The target is Lipoprotein.

Target sequence: MAEPLSDEVTITLQALLTGAHPVSGALRAQMPYTRVTGRCGCGCVTVDLTVERNQVPPAPAHGNPAADAWYVVPEDAGVMVFTKDGYLSLLEIYSASSEPITNWPEPRFVER

Starting binder sequence: MKKIIKFLKEGVKAFKELKKKKGKLYKSQEIFIELVEEAIKKGDEETLYHLFYSGQPKQIEMAKKILKQ

Predicted starting complex, target first:
């Protein structure tokens, strides 16, 4: 039922959670205990995340989205990570395109 | 702060109209609506500030473009 993080989800989360901020570090520490527990019905790569909360502490207080980035290659798309109660809960990609986004953009093409 | 609230309320309205037109929203858009409405109700200026300076304004502009089609 729950699936491990794919390599692409892992790389995308790492790119969004890069840096020295304590919230980013805490959320990265959750990643080994995070599973994919849902997918978008539209066919896009958006995933619901669930953390084994008894294995790792929540991140310090922060707002949602906890991190986000904008990609312009191959087309304009936004990627956001959300938390619930301080734990990773959603990694979403969105665009104005009518077609679902079936691949995570490469992190090196992010515009922050 | 009044300008931030006005902008975020316009975003809530745009997402609600988009839901009517398309039948579904991205989860981030549903979360946005909930956060803005609760933050205004509670006077939670930190949440409103965070949302305004996040990627949500770009998502609002994309929703407005879709609504104009």
């Amino acid at each position: 039922m729950a699936e491990p993080l794919s390599d692409e989800v892992t790389i995308t989360l790492q790119a969004l959670l890069t840096g020295a901020h304590p919230v980013s570090g805490a959320l990265r520490a959750q990643m080994p205990y995070t599973r994919v527990t849902g997918r978008c019905g539209c066919g896009c790569v958006t995933v619901d995340l669930t953390v084994e909360r008894n294995q790792v502490p929540p991140a310090p207080a922060h707002g949602n989205p906890a991190a986000d980035a904008w990609y312009v290659v191959p087309e304009d798309a936004g990627v956001m990570v959300f938390t619930k109660d301080g734990y990773l809960s959603l990694l979403e990609i969105y665009s104005a395109s009518s077609e679902p986004i079936t691949n995570w953009p490469e992190p090196r093409f992010v515009e922050r | 702060m009044k300008k931030i609230i006005k902008f975020l309320k316009e975003g809530v309205k745009a997402f609600k109209e988009l839901k009517k037109k398309k039948g579904k929203l991205y989860k981030s858009q549903e979360i946005f609506i909930e956060l803005v409405e609760e933050a205004i109700k509670k006077g939670d200026e930190e949440t409103l500030y965070h949302l305004f300076y996040s990627g949500q304004p770009k998502q609002i502009e994309m929703a407005k473009k879709i609504l104009k089609q």

All structures and changes in binding described here come from a computer model's assessment of predicted interfaces, not from measurement.

Round 1 makes Q56Y/K58R in the binder's fourth helix, where Gln56 touches the target's Met80 and Lys58 lies against its Trp70. The pair is predicted to stabilize the complex greatly and becomes the working design. Tyr56 reaches across the target's Pro65, Met80 and Phe82, while Arg58 keeps the Trp70 contact and adds a salt bridge to Glu111. Broader nonpolar contact and the charge pairing could both contribute.

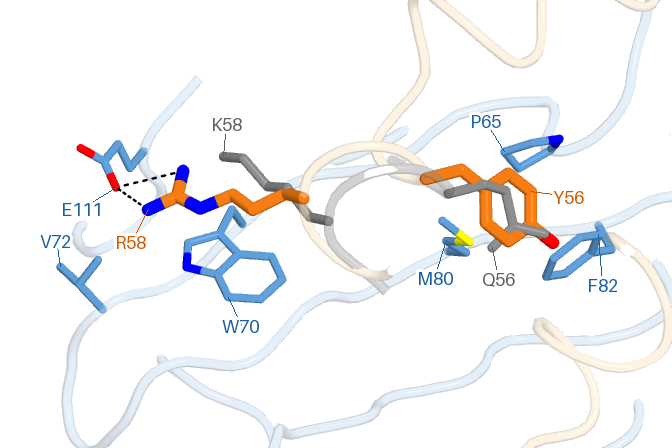
Q56Y/K58R near the target's Pro65, Trp70, Met80, Phe82 and Glu111, with old side chains gray, new ones orange and target residues blue. The close-ups each come from a single predicted structure, whose polar contacts are dashed; the text follows the consensus of the predictions, so the two can differ.

Round 2 tries S28V/R58W. Ser28, in the second helix, touches the target's Phe82 and hydrogen-bonds to Glu92 through both side chain and backbone; Arg58 contacts Trp70 and Glu111. The model predicts destabilization, and neither mutation is kept. Val28 gains the target's Met80 but loses the side-chain hydrogen bond, and Trp58 spreads over Trp70, Asp76, Ala77, Tyr94 and Ala96 without the salt bridge. The lost polar interactions may outweigh the added contact.

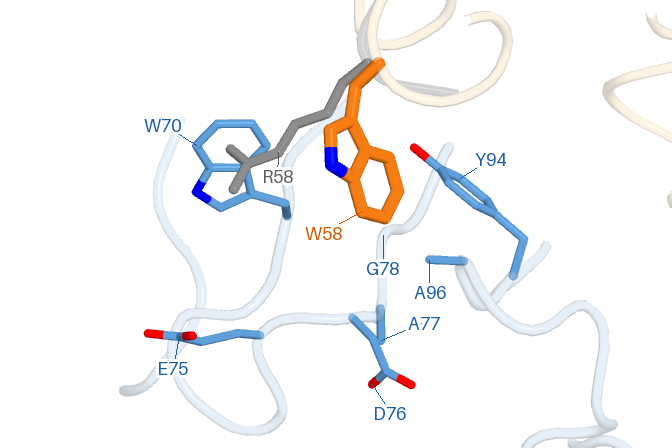
R58W beside the target's Trp70, Asp76, Ala77, Tyr94 and Ala96.

Round 3 tests G55M at the start of the fourth helix, where the glycine backbone hydrogen-bonds to the target's Asp68. Predicted stability is essentially unchanged, so Gly55 stays. Methionine retains that bond and touches Asp68, Ala69 and Trp70, but the binder's Tyr56 loses the target's Phe82. The gain and loss may cancel.

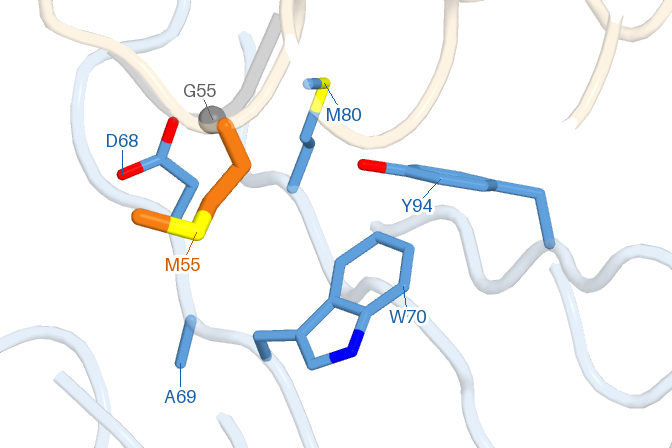
G55M near the target's Asp68, Ala69 and Trp70.

In round 4, R58F replaces the arginine that rests on the target's Trp70 and pairs with Glu111. This is predicted to stabilize the complex, and Phe58 joins the working design. The ring contacts Trp70, Asp76 and Tyr94. Sitting among the target's aromatic residues seems to be worth more than the salt bridge, which is lost.

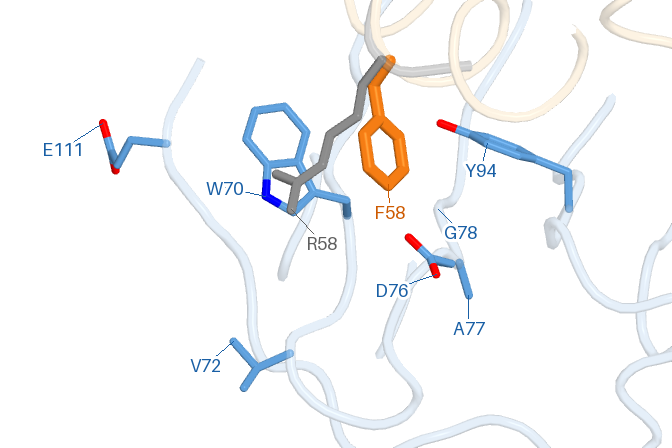
R58F with the target's Trp70, Asp76, Tyr94 and Glu111.

Round 5 applies G55M with Phe58 now present; the glycine's contact is still its backbone bond to the target's Asp68. The complex is predicted to be less stable, and the mutation is dropped. Met55 makes the same contacts as before, but the binder's Phe58 loses the target's Asp76 and Tyr94. With both side chains beside Trp70, a methionine that was tolerated alongside arginine may crowd the phenyl ring.

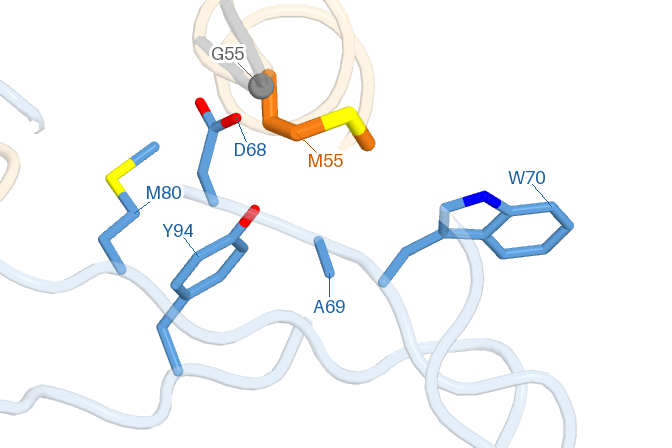
G55M beside the target's Asp68, Ala69, Trp70 and Tyr94.

Round 6 introduces M62D farther along the fourth helix, where methionine covers the target's Asp76, Tyr94, Ser95 and Ala96. The change is predicted to destabilize the complex and is set aside. Asp62 hydrogen-bonds to Tyr94 and touches Ala96, but the binder's Phe58 loses Asp76 and Tyr94, and its Ile66 loses Ala96. A short, charged side chain probably fills this space poorly and may be repelled by Asp76.

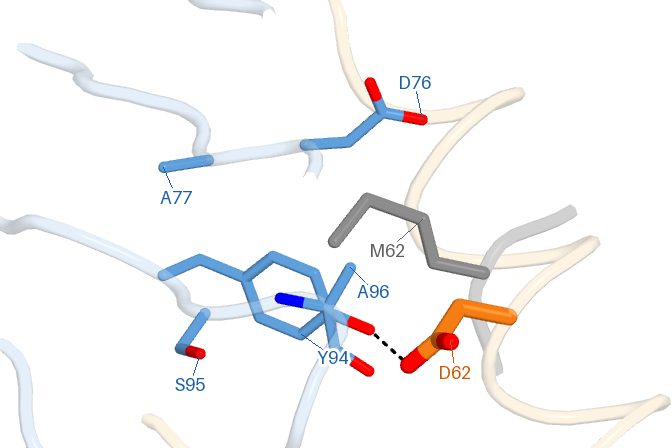
M62D near the target's Asp76, Tyr94, Ser95 and Ala96.

Round 7 makes Q59M at a glutamine lying against the target's Tyr94. Predicted stability falls, so Gln59 remains. Methionine adds contact with the target's Met80, yet the binder's Tyr56 loses Phe82 and its Phe58 loses Asp76 and Tyr94. The new contact may come at the expense of how the neighboring rings sit.

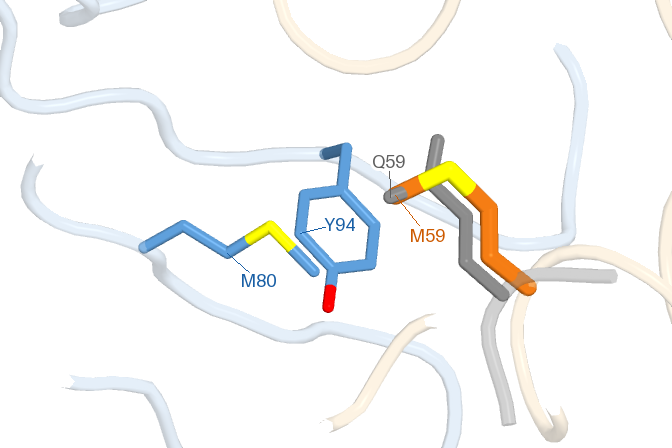
Q59M with the target's Met80 and Tyr94.

Round 8 tests K65P late in the fourth helix, at a lysine with no consistent target contact in this design. Destabilization is predicted, and the lysine is retained. Proline makes no lasting contact either, while the binder's Phe58 loses the target's Asp76 and its Ile66 loses Ala96. Lacking a backbone NH, proline probably distorts the helix that presents these residues.

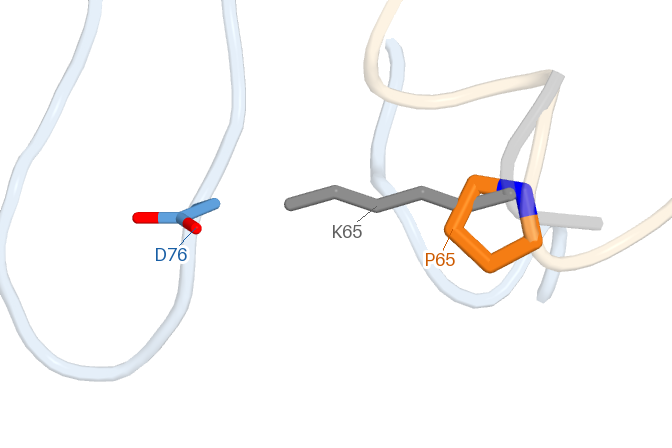
K65P near the target's Asp76.

Round 9 combines K24R/I31P. The loop residue Lys24 only grazes the target's Cys42, and Ile31, in the second helix, rests on Phe82. Together they are predicted to destabilize the complex severely and are discarded. Arg24 merely brushes Gly41 and Cys42, and Pro31 has no stable target contact. Losing the Phe82 contact and putting proline in a helix is the likelier cause, though the mutations are not separated.

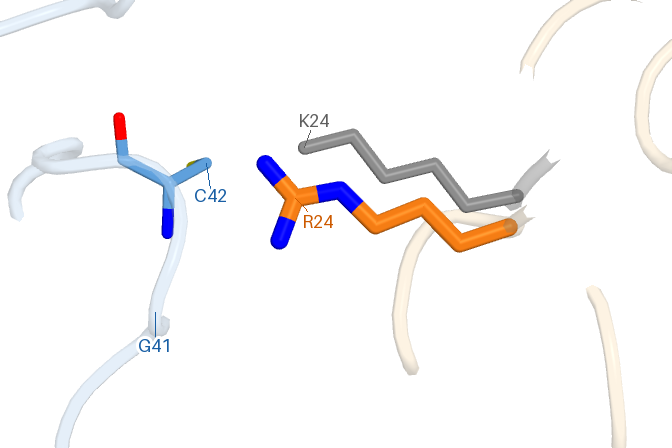
K24R beside the target's Gly41 and Cys42.

In round 10, Y56R replaces the ring spanning the target's Pro65, Met80 and Phe82. A large loss of stability is predicted, and Tyr56 stays. The model cannot place this binder reliably, so no new contacts can be described. A flexible, charged side chain is plausibly a poor match for that nonpolar patch.

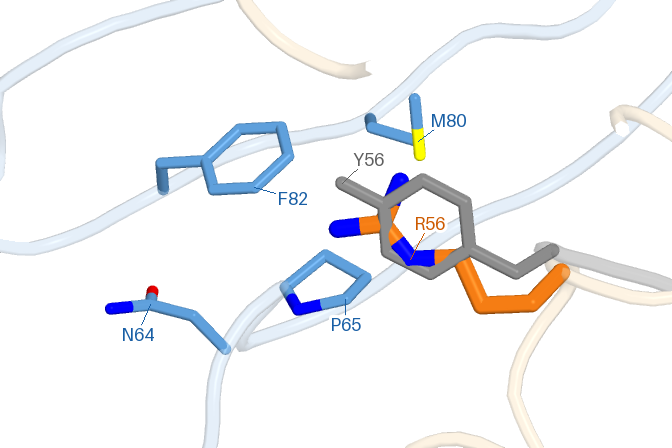
Y56R with the target's Asn64, Pro65, Met80 and Phe82.

Round 11 makes S28T, adding a methyl group to the serine that touches the target's Phe82 and hydrogen-bonds to Glu92. This is predicted to destabilize the complex strongly and is not adopted. Thr28 reaches Met80 and keeps the backbone bond, but the side-chain bond disappears, as with valine. The binder's Tyr56, Met62 and Ile66 also lose the target's Phe82, Asp76 and Ala96, respectively. A branched side chain may be too bulky here to aim its hydroxyl at Glu92.

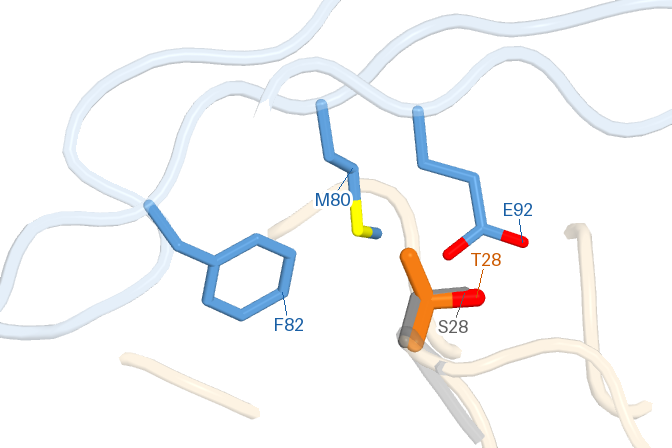
S28T near the target's Met80, Phe82 and Glu92.

Round 12 tries S28V/I31E, changing both second-helix residues that touch the target's Phe82, including the serine bonded to Glu92. Predicted stability drops sharply, and the working design stands. No dependable binding arrangement emerges. Removing the hydroxyl and placing a negative charge beside Phe82 could each be harmful.

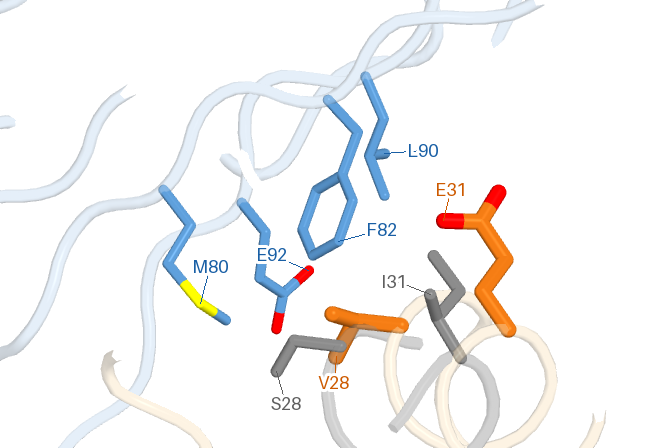
S28V/I31E with the target's Met80, Phe82, Leu90 and Glu92.

Round 13 introduces Y53N in the third helix, where the tyrosine makes only glancing contact with the target's Arg112. The mutation is predicted to stabilize the complex and is carried into the working design. Asn53 has no persistent target contact, so the contacts do not explain the gain.

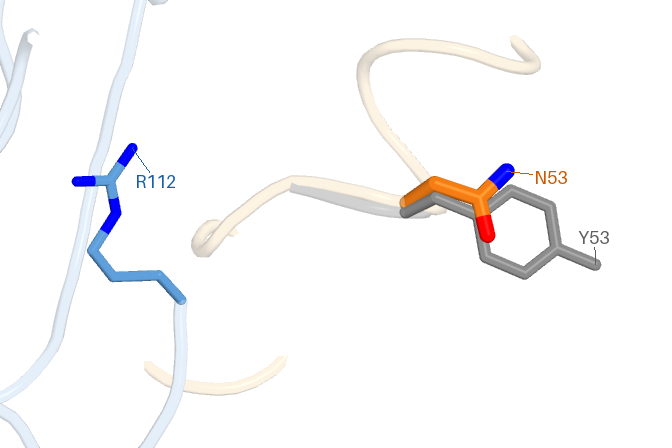
Y53N near the target's Arg112.

Round 14 tests Y26A/Q59N. Tyr26, in a binder loop, lies against the target's Glu92 and Tyr94 and hydrogen-bonds to the backbone of Ser95; Gln59 also touches Tyr94. The model predicts a much less stable complex, and both are reverted. Asn59 still reaches Tyr94, but Ala26 only skims Glu92, and the binder's Lys27 loses its backbone bond to that residue. Losing the tyrosine may loosen the loop's hold on the target strand, although Asn59 could share the cost.

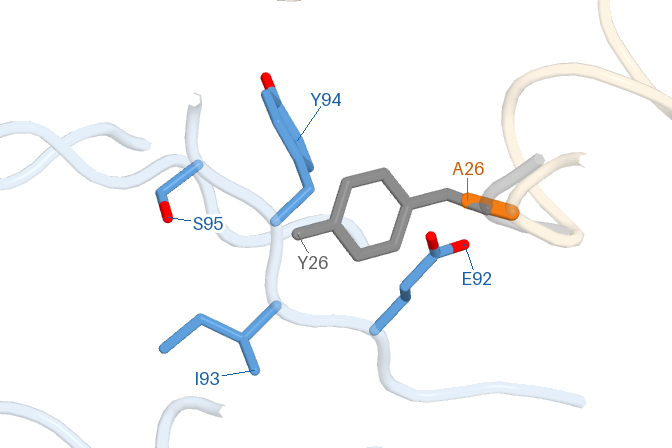
Y26A beside the target's Glu92, Ile93, Tyr94 and Ser95.

Round 15 makes S54V/G55P where a loop enters the fourth helix. Ser54 touches the target's Pro65, and Gly55 bonds to Asp68. The pair is predicted to be strongly destabilizing and is left out. Val54 keeps Pro65, while Pro55 touches Asp68, Trp70 and Met80 but cannot donate the backbone hydrogen bond. The binder's Tyr56 loses Pro65 and Phe82, and its His50 loses a bond to Gly63, suggesting that the two mutations shift this whole segment.

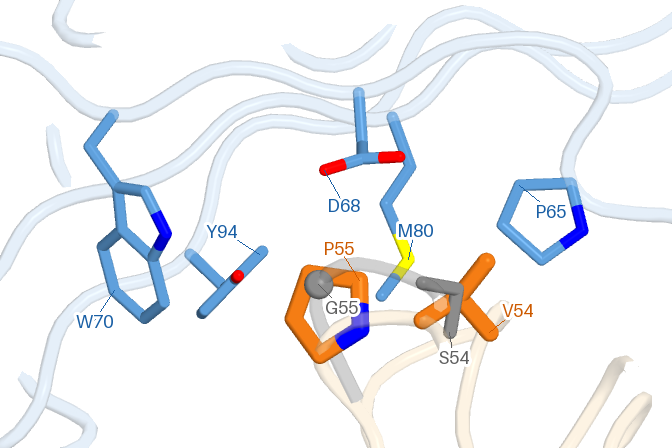
S54V/G55P near the target's Pro65, Asp68, Trp70 and Met80.

In round 16, Y26M/Q59H alters the two binder residues flanking the target's Tyr94, with Tyr26 also contacting Glu92 and Ser95. Substantial destabilization is predicted, so neither is kept. Met26 preserves contact with Glu92 and Tyr94 but lacks the bond to Ser95, and His59 touches Met80 and Tyr94. Nonpolar bulk may not be enough at position 26, though His59 could also hurt, since Met59 was unfavorable while making the same contacts.

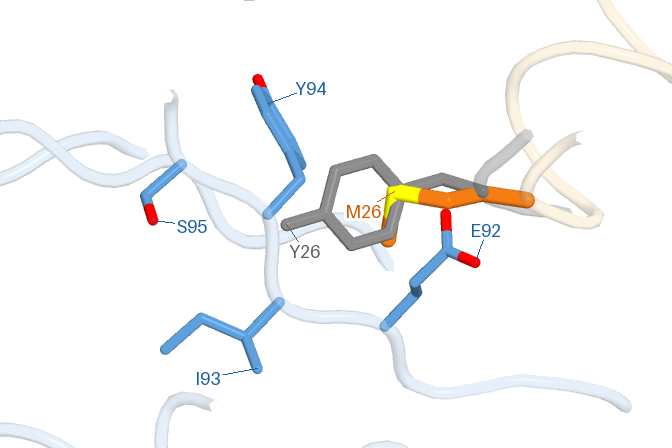
Y26M beside the target's Glu92, Ile93, Tyr94 and Ser95.

Round 17 makes Y56F, removing the hydroxyl from the ring that covers the target's Pro65, Met80 and Phe82. The complex is predicted to be far less stable, and tyrosine is retained. Phe56 touches the same residues, while the binder's His50, Met62 and Ile66 lose interactions with the target's Asn64, Asp76 and Ala96, respectively. The hydroxyl has no identified bonding partner, so the local contacts leave the size of this loss unexplained.

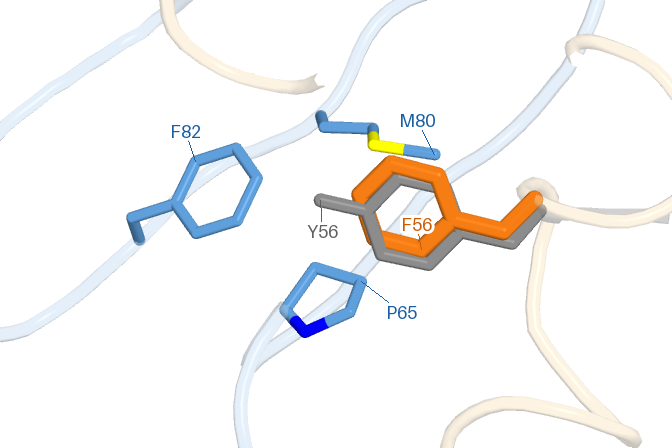
Y56F with the target's Pro65, Met80 and Phe82.

Round 18 tries I31V/L35R in the second helix, where Ile31 meets the target's Phe82 and Leu35 lightly brushes Asn64. These are predicted to destabilize the complex heavily and are dropped. Val31 and Arg35 keep those same partners, but the binder's Tyr56 loses Phe82. The smaller valine may loosen the cluster around Phe82, or arginine may disturb the binder's own helix packing.

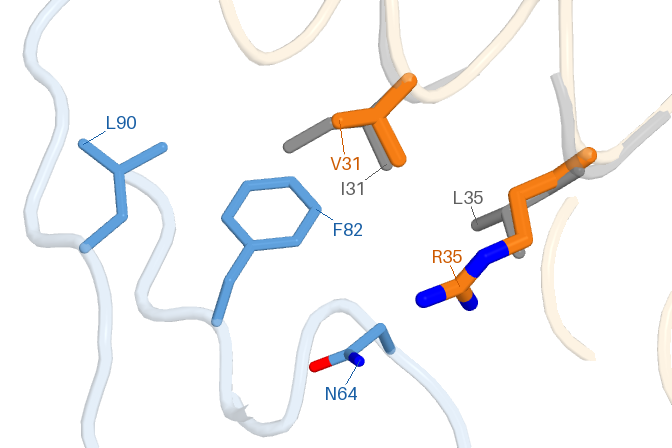
I31V/L35R near the target's Asn64, Phe82 and Leu90.

Round 19 tests Y26N/H50Y. Tyr26 contacts the target's Glu92, Tyr94 and Ser95, while His50, in the third helix, hydrogen-bonds to the backbone of Gly63, Asn64 and Pro65. Predicted stability declines steeply, and the working design is unchanged. Asn26 bonds to Glu92 but loses Tyr94 and Ser95. Tyr50 still touches Gly63 and Asn64 but bonds only to Pro65. Either loss could account for the result.

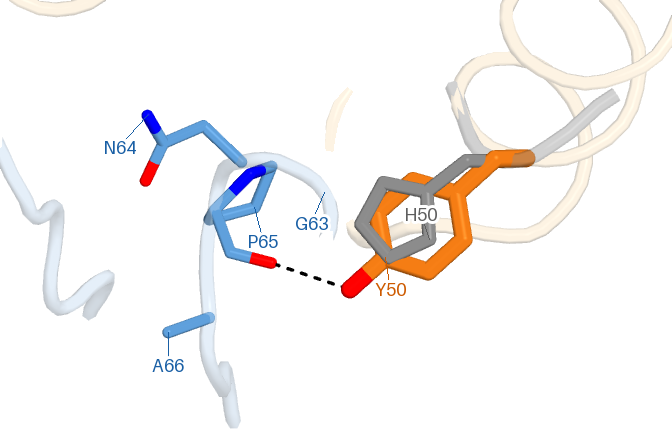
H50Y beside the target's Gly63, Asn64, Pro65 and Ala66.

The best design overall carries Y53N/Q56Y/K58F, with position 58 passing through arginine on the way. It is predicted to form a far more stable complex than the starting binder, and its interface is modelled with confidence.

Final binder sequence: MKKIIKFLKEGVKAFKELKKKKGKLYKSQEIFIELVEEAIKKGDEETLYHLFNSGYPFQIEMAKKILKQ

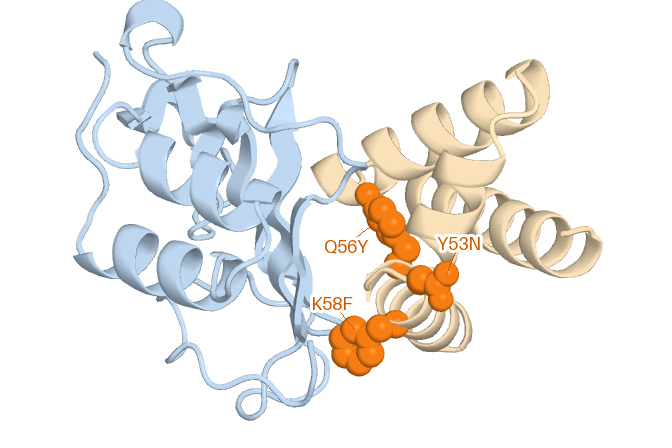
The whole final complex, with the target pale blue, the binder pale orange and side chains that differ from the start shown as orange spheres.

The predictions favor a binder that covers the nonpolar face of the target's strands and secures its edges with hydrogen bonds. On the fourth helix, they favor tyrosine at 56 over the target's Pro65, Met80 and Phe82, and phenylalanine at 58 against Trp70 and Tyr94. Binder position 62 suits a long, uncharged methionine across Tyr94 to Ala96, and glutamine is preferred at 59. Glycine at 55 leaves room while bonding to the target's Asp68. In the final model, the binder's Lys65 also pairs with Asp76, and its Ile66 touches Ala96.

At the target strand running from Leu90 to Ser95, the model favors a small, unbranched serine at binder position 28 to bond with Glu92, next to Lys27, whose salt bridge to Asp48 is never tested directly. The binder's Tyr26, Ile31 and His50 also look worth keeping, for the target's Tyr94 and Ser95, its Phe82, and its Gly63 to Pro65 loop, respectively, although each is changed only in a paired mutation. Asparagine is favored over tyrosine at 53 for reasons that remain unclear.

The predictions argue against proline in the contacting helices, charges on the nonpolar patches, and added bulk that gains a contact while displacing Tyr56 or Phe58. Even conservative swaps, serine to threonine at 28 and tyrosine to phenylalanine at 56, carry a large predicted cost.